Researcher: The target is the chaperone SicP from Pseudomonadota: MNTMDMHKEYLALLGERLGLPLSFDDNRQCLLMLDEQLLLALQADDQGWTLRGLLGKVSPDRGAAFWRELLMMNLELHAQRAGALAYEPEAQALLYLERIEEPGDTAAVFERLEIFTNRQEKLSAMVRDTEQLRGK

The starting design is this nanobody: EVQLVESGGGLVQPGGSLRLSCAASGFTLELFAMSWVRQAPGKGLEWIGRIVVDGSTNYNPSLKSLVTISRDNSKNTLYLQMNSLRAEDTATYYCAREDRLSPGGQGIWGQGTTVTVSS

Computed backbone of the complex, before any changes:
């Protein structure tokens, strides 16, 4: 079984657990919404998966204090050996990115996905709180 | 190994208060939604409430005034504070790690701790 066949099998098993018909599109991507609120994309390649979790839409015109706070959050994520925050300006989307290299068995992949979505949820809340901050 | 161990149960008089603990090992507790569930003798499971990753809590409306869920992330421990205990609160109390990718959304359970409310 080659690596892409394994990724397709794991996505199918995830779909069975969730009661959803999941498959990769022509770009090796699957878009998924969990708990009616967590939007994420699963991107497969020959080595593993790239995970992109939407944290929210953010105007590029936010003040410097907001962006500095996000960079400080990245410092903490790096210390935890987690993923990273990123900004996609065309969609004005703040994202959480994580890479799963050489995923193990299905249990390992699903645990990594569980943790990713939980971090996505927590980071989304922190971003909302940071949006409430007034600059100093 | 992922484990949840409840403690703090025992015999308590009606009207009393009790705090249960749930010690987590093998994972970082604050990265998961956590819930408390109880089962009275001869009855089904009753959901008590949850604390989500962002720290907010949701409670069973019938128990909301009597219980408080909290966590201490530095001790990797979840708590259930119960007040004004009644005989009908006699049950085995379980903590659970909620896994959104697991069937039914409930992934891992502790062995439970028994609370008996009696004169």
């Amino acid at each position: 079984m080659n690596t892409m066949d394994m990724h397709k099998e794991y996505l199918a098993l995830l779909g069975e657990r969730l009661g959803l018909p999941l498959s990769f599109d022509d770009n090796r991507q699957c878009l998924l919404m969990l708990d009616e609120q967590l939007l994420l994309a699963l991107q497969a390649d020959d080595q593993g998966w790239t995970l992109r979790g939407l944290l929210g839409k953010v105007s590029p015109d936010r003040g410097a204090a907001f962006w500095r706070e996000l960079l400080m959050m990245n410092l903490e994520l790096h210390a935890q050996r987690a993923g990273a925050l990123a900004y996609e300006p065309e969609a004005q989307a703040l994202l959480y990115l994580e890479r799963i290299e050489e995923p193990g068995d299905t249990a390992a992949v699903f645990e990594r996905l569980e943790i990713f979505t939980n971090r996505q949820e927590k980071l989304s809340a922190m971003v909302r709180d940071t949006e409430q901050l007034r600059g100093k | 190994e992922v484990q949840l161990v409840e403690s703090g149960g025992g015999l308590v008089q009606p009207g009393g208060s009790l705090r249960l603990s749930c010690a987590a090992s093998g994972f970082t507790l604050e990265l998961f939604a956590m819930s408390w569930v109880r089962q009275a003798p001869g009855k089904g499971l009753e959901w008590i409430g949850r604390i989500v990753v962002d720290g907010s809590t949701n409670y069973n409306p019938s128990l909301k005034s009597l219980v408080t869920i909290s966590r201490d992330n530095s001790k990797n421990t979840l708590y259930l504070q119960m007040n004004s205990l009644r005989a009908e609160d006699t049950a085995t109390y379980y903590c659970a790690r909620e896994d959104r990718l697991s069937p039914g959304g409930q992934g891992i359970w502790g062995q439970g701790t028994t609370v008996t409310v009696s004169s």

How does it sit on the target?

Modeller: The structures are computed, not measured, and each binding change reflects how a prediction model rates that variant's interface. Numbering is sequential along each chain, with no antibody scheme.

The nanobody lies mainly along the target helix spanning F110 to A125. Its CDR1 residues E30, L31 and F32 meet that helix, as do V53 and D54 in CDR2. In CDR3, R97 pairs with target E111 and D99 sits beside target E114, while R100 reaches across to target L34 and D35, and L101 settles among target leucines.

Researcher: What does the swap L101K do?

Modeller: Binder L101 touches target L14, L34, L113 and E114, with a backbone hydrogen bond to E114. The lysine design is predicted to bind more weakly, so the start remains the running best. It cannot be placed reliably, but a charge probably suits those greasy leucines poorly.

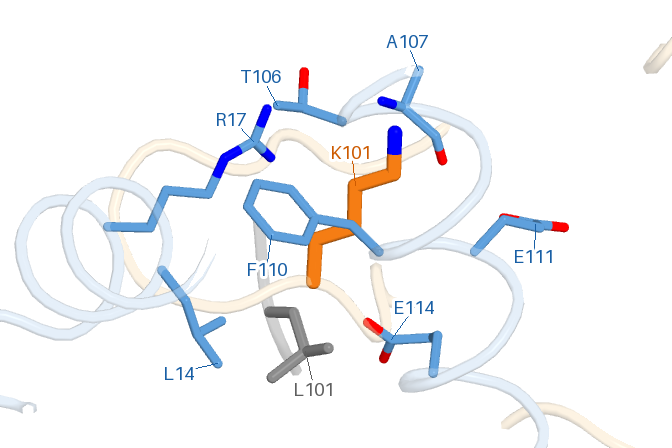
L101K laid onto the earlier pose near target L14, F110 and E114, with the old side chain gray, the new one orange and target residues blue. Dashes in these pictures mark polar contacts in a single prediction; the text counts only contacts that most of the models share.

Researcher: And L31V, in CDR1?

Modeller: Binder L31 rests against target R119 and hydrogen bonds through its backbone to N118. Predicted binding is about the same, and the swap is not kept. Valine loses the R119 contact but retains the backbone bond, suggesting that leucine's extra reach matters little.

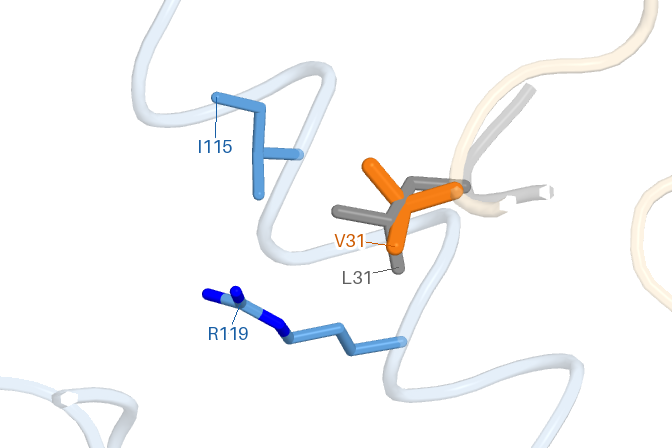
L31V beside target I115 and R119.

Researcher: How does R100H fare?

Modeller: Binder R100 forms salt bridges with target D35 and E121, hydrogen bonds with T117 and N118, and a backbone bond with E114, while lying against L34 and T117. With histidine, the design is predicted to bind more weakly than the start. Its placement is uncertain, but a short, mostly neutral ring is unlikely to span those acids.

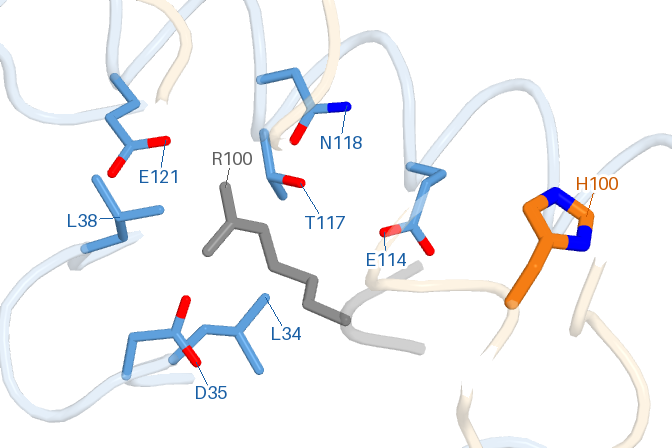
R100H overlaid on the earlier pose, with target D35, T117, N118 and E121.

Researcher: What about D99E, next door?

Modeller: Binder D99 presses against target E114, acid against acid. This design is predicted to bind much more tightly and becomes the running best. E99 forms a salt bridge with target R17, and binder R100 gains contact with target L38. The extra methylene may give the charge a better position, although target E111 and E114 are close by.

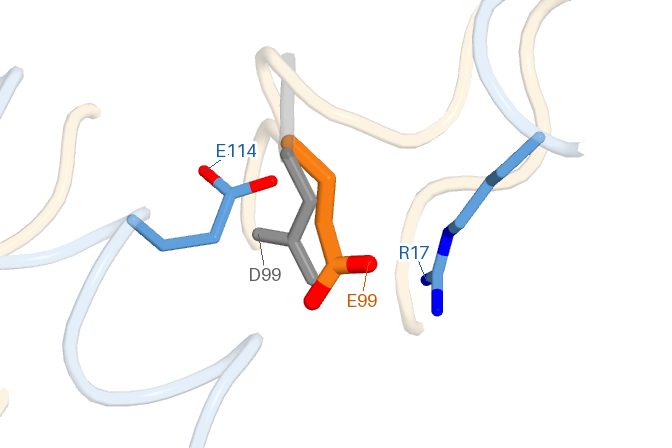
D99E with target R17 and E114.

Researcher: With E99 carried forward, what comes of F32L/R97K?

Modeller: Binder F32 leans on target I115, and R97 makes a salt bridge with target E111. The pair is predicted to bind much more weakly and is dropped. No dependable arrangement emerges. Losing the aromatic ring or shortening the positive side chain could be responsible, and this design cannot separate them.

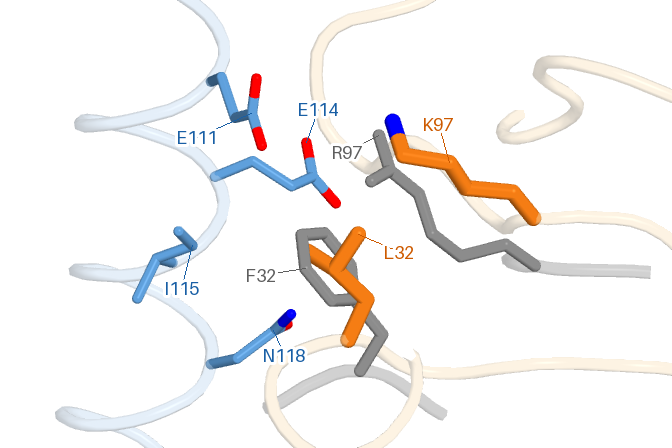
F32L/R97K near target E111, E114 and I115.

Researcher: What happens with S102R, in CDR3?

Modeller: In the running best, binder S102 hydrogen bonds to target R17. The swap leaves predicted binding essentially unchanged, so serine stays. The new arginine lies against R17, and repulsion between their positive charges may cancel any benefit from that contact.

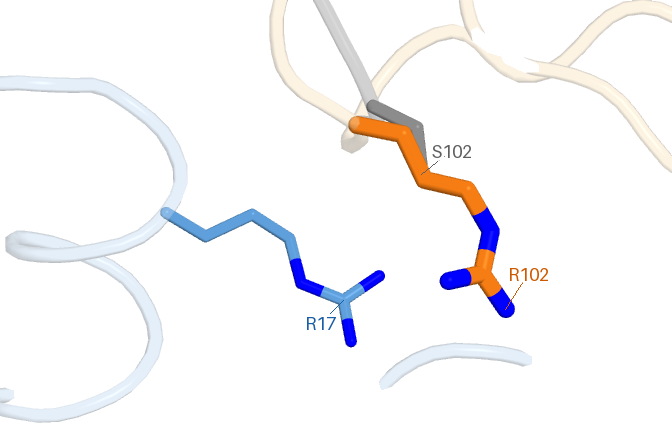
S102R beside target R17.

Researcher: Back in CDR1, what does L31K do?

Modeller: Here binder L31 touches target I115 and has its backbone bond to N118. With lysine, the nanobody is predicted to bind far more weakly than the running best, and its position is unresolved. Since valine is tolerated, this site probably prefers a nonpolar side chain, and target R119 nearby may repel a positive one.

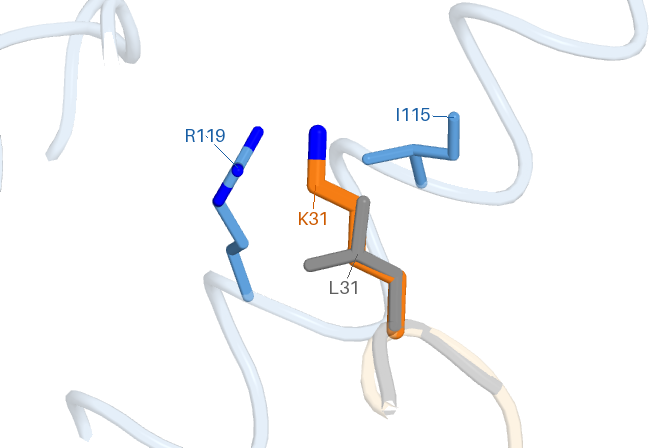
L31K superimposed on the earlier pose, with target I115 and R119.

Researcher: And F32T?

Modeller: That replaces the binder ring resting on target I115. The design is predicted to bind much more weakly, so F32 stays. There are no trustworthy new contacts to inspect, but small, polar threonine presumably cannot cover the hydrophobic surface that phenylalanine does.

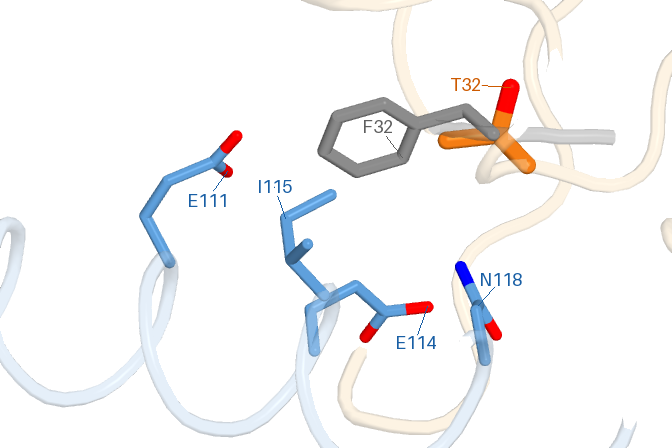
F32T near target E114, I115 and N118.

Researcher: What about L101V/S102V?

Modeller: Binder L101 sits among target L14, L34, L113 and E114, with backbone bonds to R17 and E114, and binder S102 also bonds to R17. Far weaker binding is predicted, and neither swap is kept. The binding geometry is unclear. Valine shortens the reach at 101 and removes the hydroxyl at 102, and either could matter.

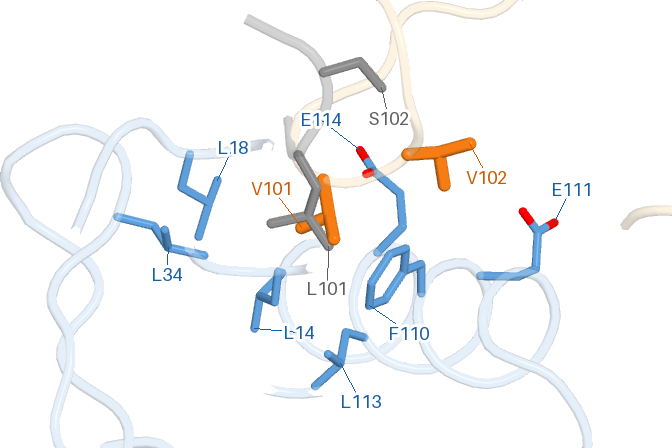
L101V/S102V with target L14, L34, L113 and E114.

Researcher: How does A33S/V52S compare?

Modeller: Neither binder A33 in CDR1 nor V52 in CDR2 touches the target consistently. The design is predicted to bind more tightly and takes over as the running best. The serines make no lasting target contact either, so the contacts do not explain the gain, and neither swap can be credited alone.

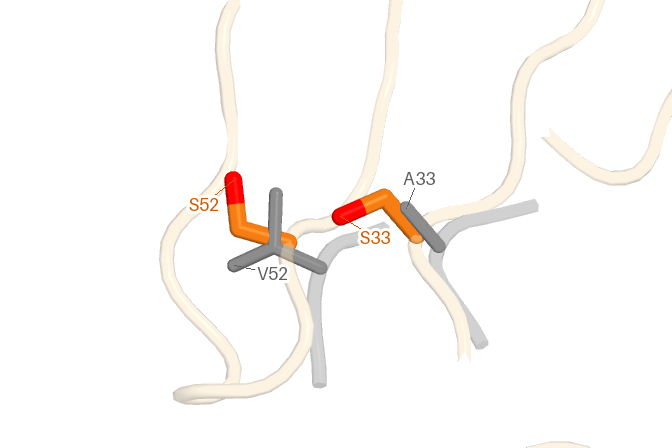
A33S/V52S, with no target residue close enough to be drawn.

Researcher: With both serines in place, what does E99D/R100K do?

Modeller: Binder E99 now lies near target E111 and E114, without a steady bridge to R17. Binder R100 retains its network, including target D35, T117 and E121. Together the swaps give a design predicted to bind more weakly, and both are discarded.

D99 returns to touching target E114. K100 keeps the E121 bridge and the bonds to E114 and N118, but loses D35 and T117, while binder V53 gains contact with target E121. The thinner network may contribute, but so may undoing D99E, so lysine's own effect is unknown.

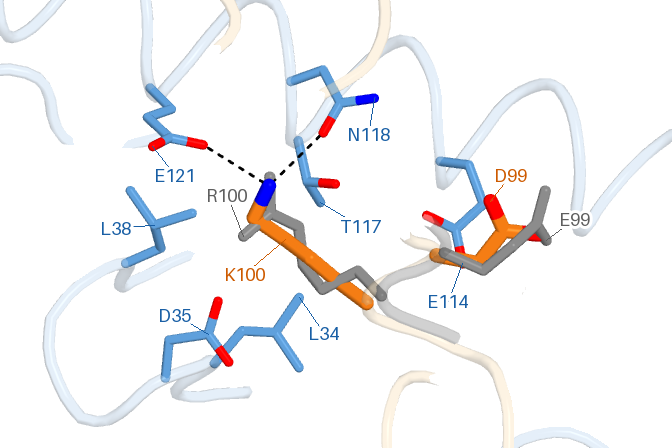
E99D/R100K with target D35, E114, T117 and E121.

Researcher: And R100T alone?

Modeller: Binder R100 stretches past target L34, L38 and T117, linking D35 and E121. The threonine design is predicted to bind much more weakly than the running best, with no well-defined placement. As with histidine, the likely problem is a loss of both length and positive charge.

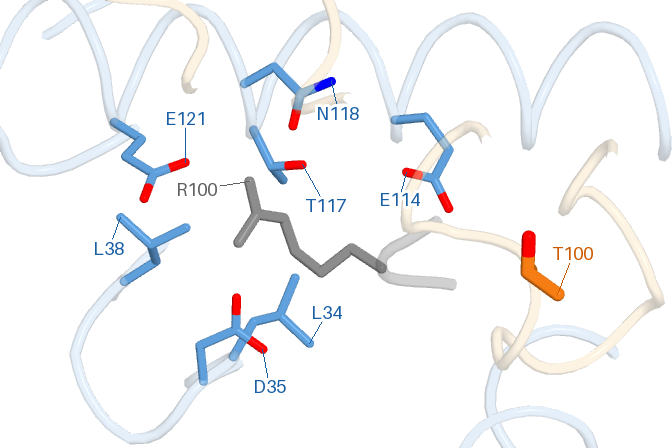
R100T laid onto the earlier pose among target L34, D35, L38, T117 and E121.

Researcher: What does D54T do in CDR2?

Modeller: Binder D54 only grazes target K122 and A125. With threonine, the nanobody is predicted to bind more tightly, making this the running best. T54 rests against A125, and binder V53 adds contact with target E121. A neutral side chain with a methyl group probably suits alanine's small nonpolar surface better than a carboxylate does.

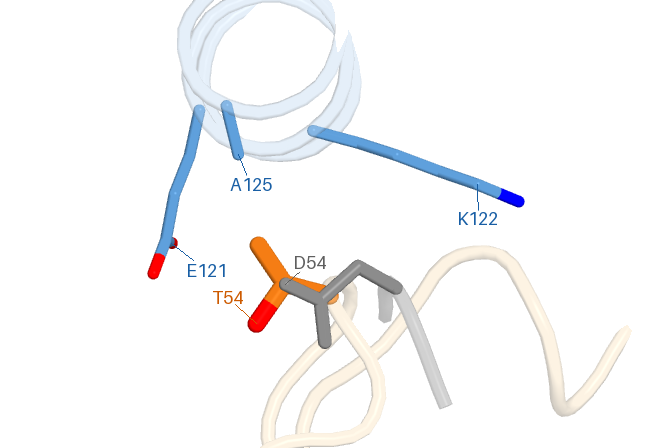
D54T near target E121, K122 and A125.

Researcher: Building on that, what about R97H?

Modeller: Binder R97 holds the salt bridge with target E111. Predicted binding is much weaker, so arginine stays. H97 has no persistent target contact, and although binder E99 now touches target E114 and binder L101 reaches target L18, these apparently cannot make up for the lost charge pair.

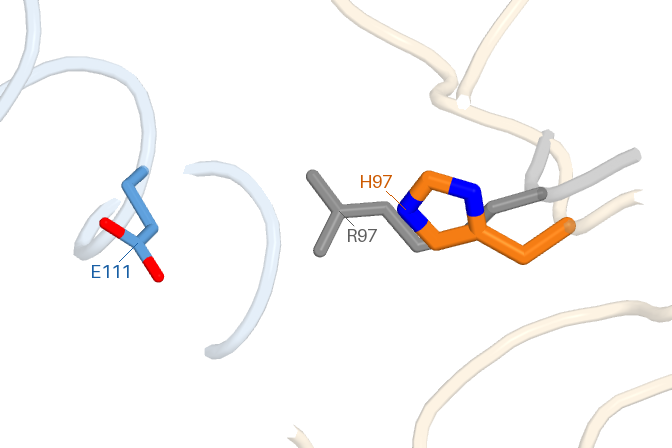
R97H beside target E111.

Researcher: And L101E?

Modeller: Binder L101 nestles against target L14, L113 and E114, with backbone bonds to R17 and E114. This design is predicted to bind far more weakly and is set aside. Its contacts cannot be read with confidence. Both charges fare poorly here, which suggests a hydrophobic preference, and glutamate may also be repelled by target E114.

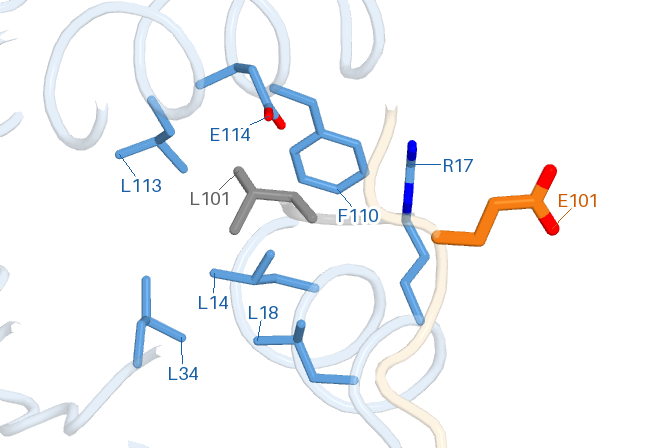
L101E overlaid on the earlier pose, with target L14, L34, L113 and E114.

Researcher: Which design comes out best overall?

Modeller: The one carrying A33S/V52S/D54T/D99E, which has a confidently modelled interface and is predicted to bind much more tightly than the start. Its sequence is: EVQLVESGGGLVQPGGSLRLSCAASGFTLELFSMSWVRQAPGKGLEWIGRISVTGSTNYNPSLKSLVTISRDNSKNTLYLQMNSLRAEDTATYYCAREERLSPGGQGIWGQGTTVTVSS

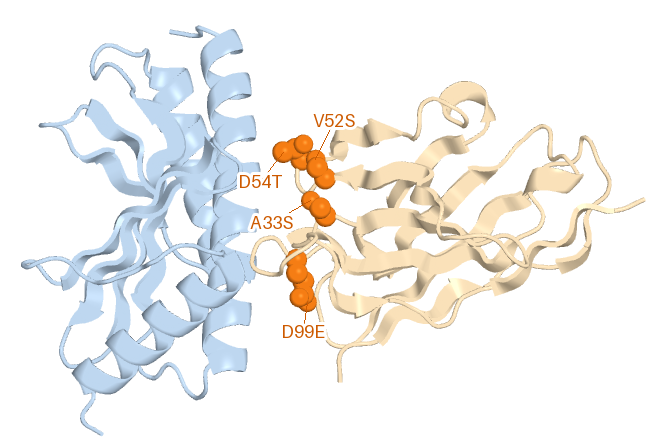
The whole final complex, with the target pale blue, the binder pale orange and the side chains changed by A33S/V52S/D54T/D99E as orange spheres.

Researcher: So what does this target want from a binder?

Modeller: The predictions favor a CDR3 that combines long positive side chains with a hydrophobic anchor: arginine at 97 for target E111, arginine at 100 between target D35 and E121, and leucine at 101 against target L14 and L113. They strongly prefer glutamate to aspartate at 99, perhaps because it eases crowding against target E114, since its bridge to R17 does not persist.

In CDR1, they favor phenylalanine at 32 over target I115 and a nonpolar residue, leucine or valine, at 31. Binder E30 pairs with target K122 and binder V53 lies along the same helix, but no swap tests either. Threonine at 54 suits target A125, and serines at 33 and 52 help as a pair, for reasons unknown.

The predictions argue against a charge at 101, lysine at 31, a small polar residue at 32, and shorter, largely neutral replacements for the arginines at 97 and 100.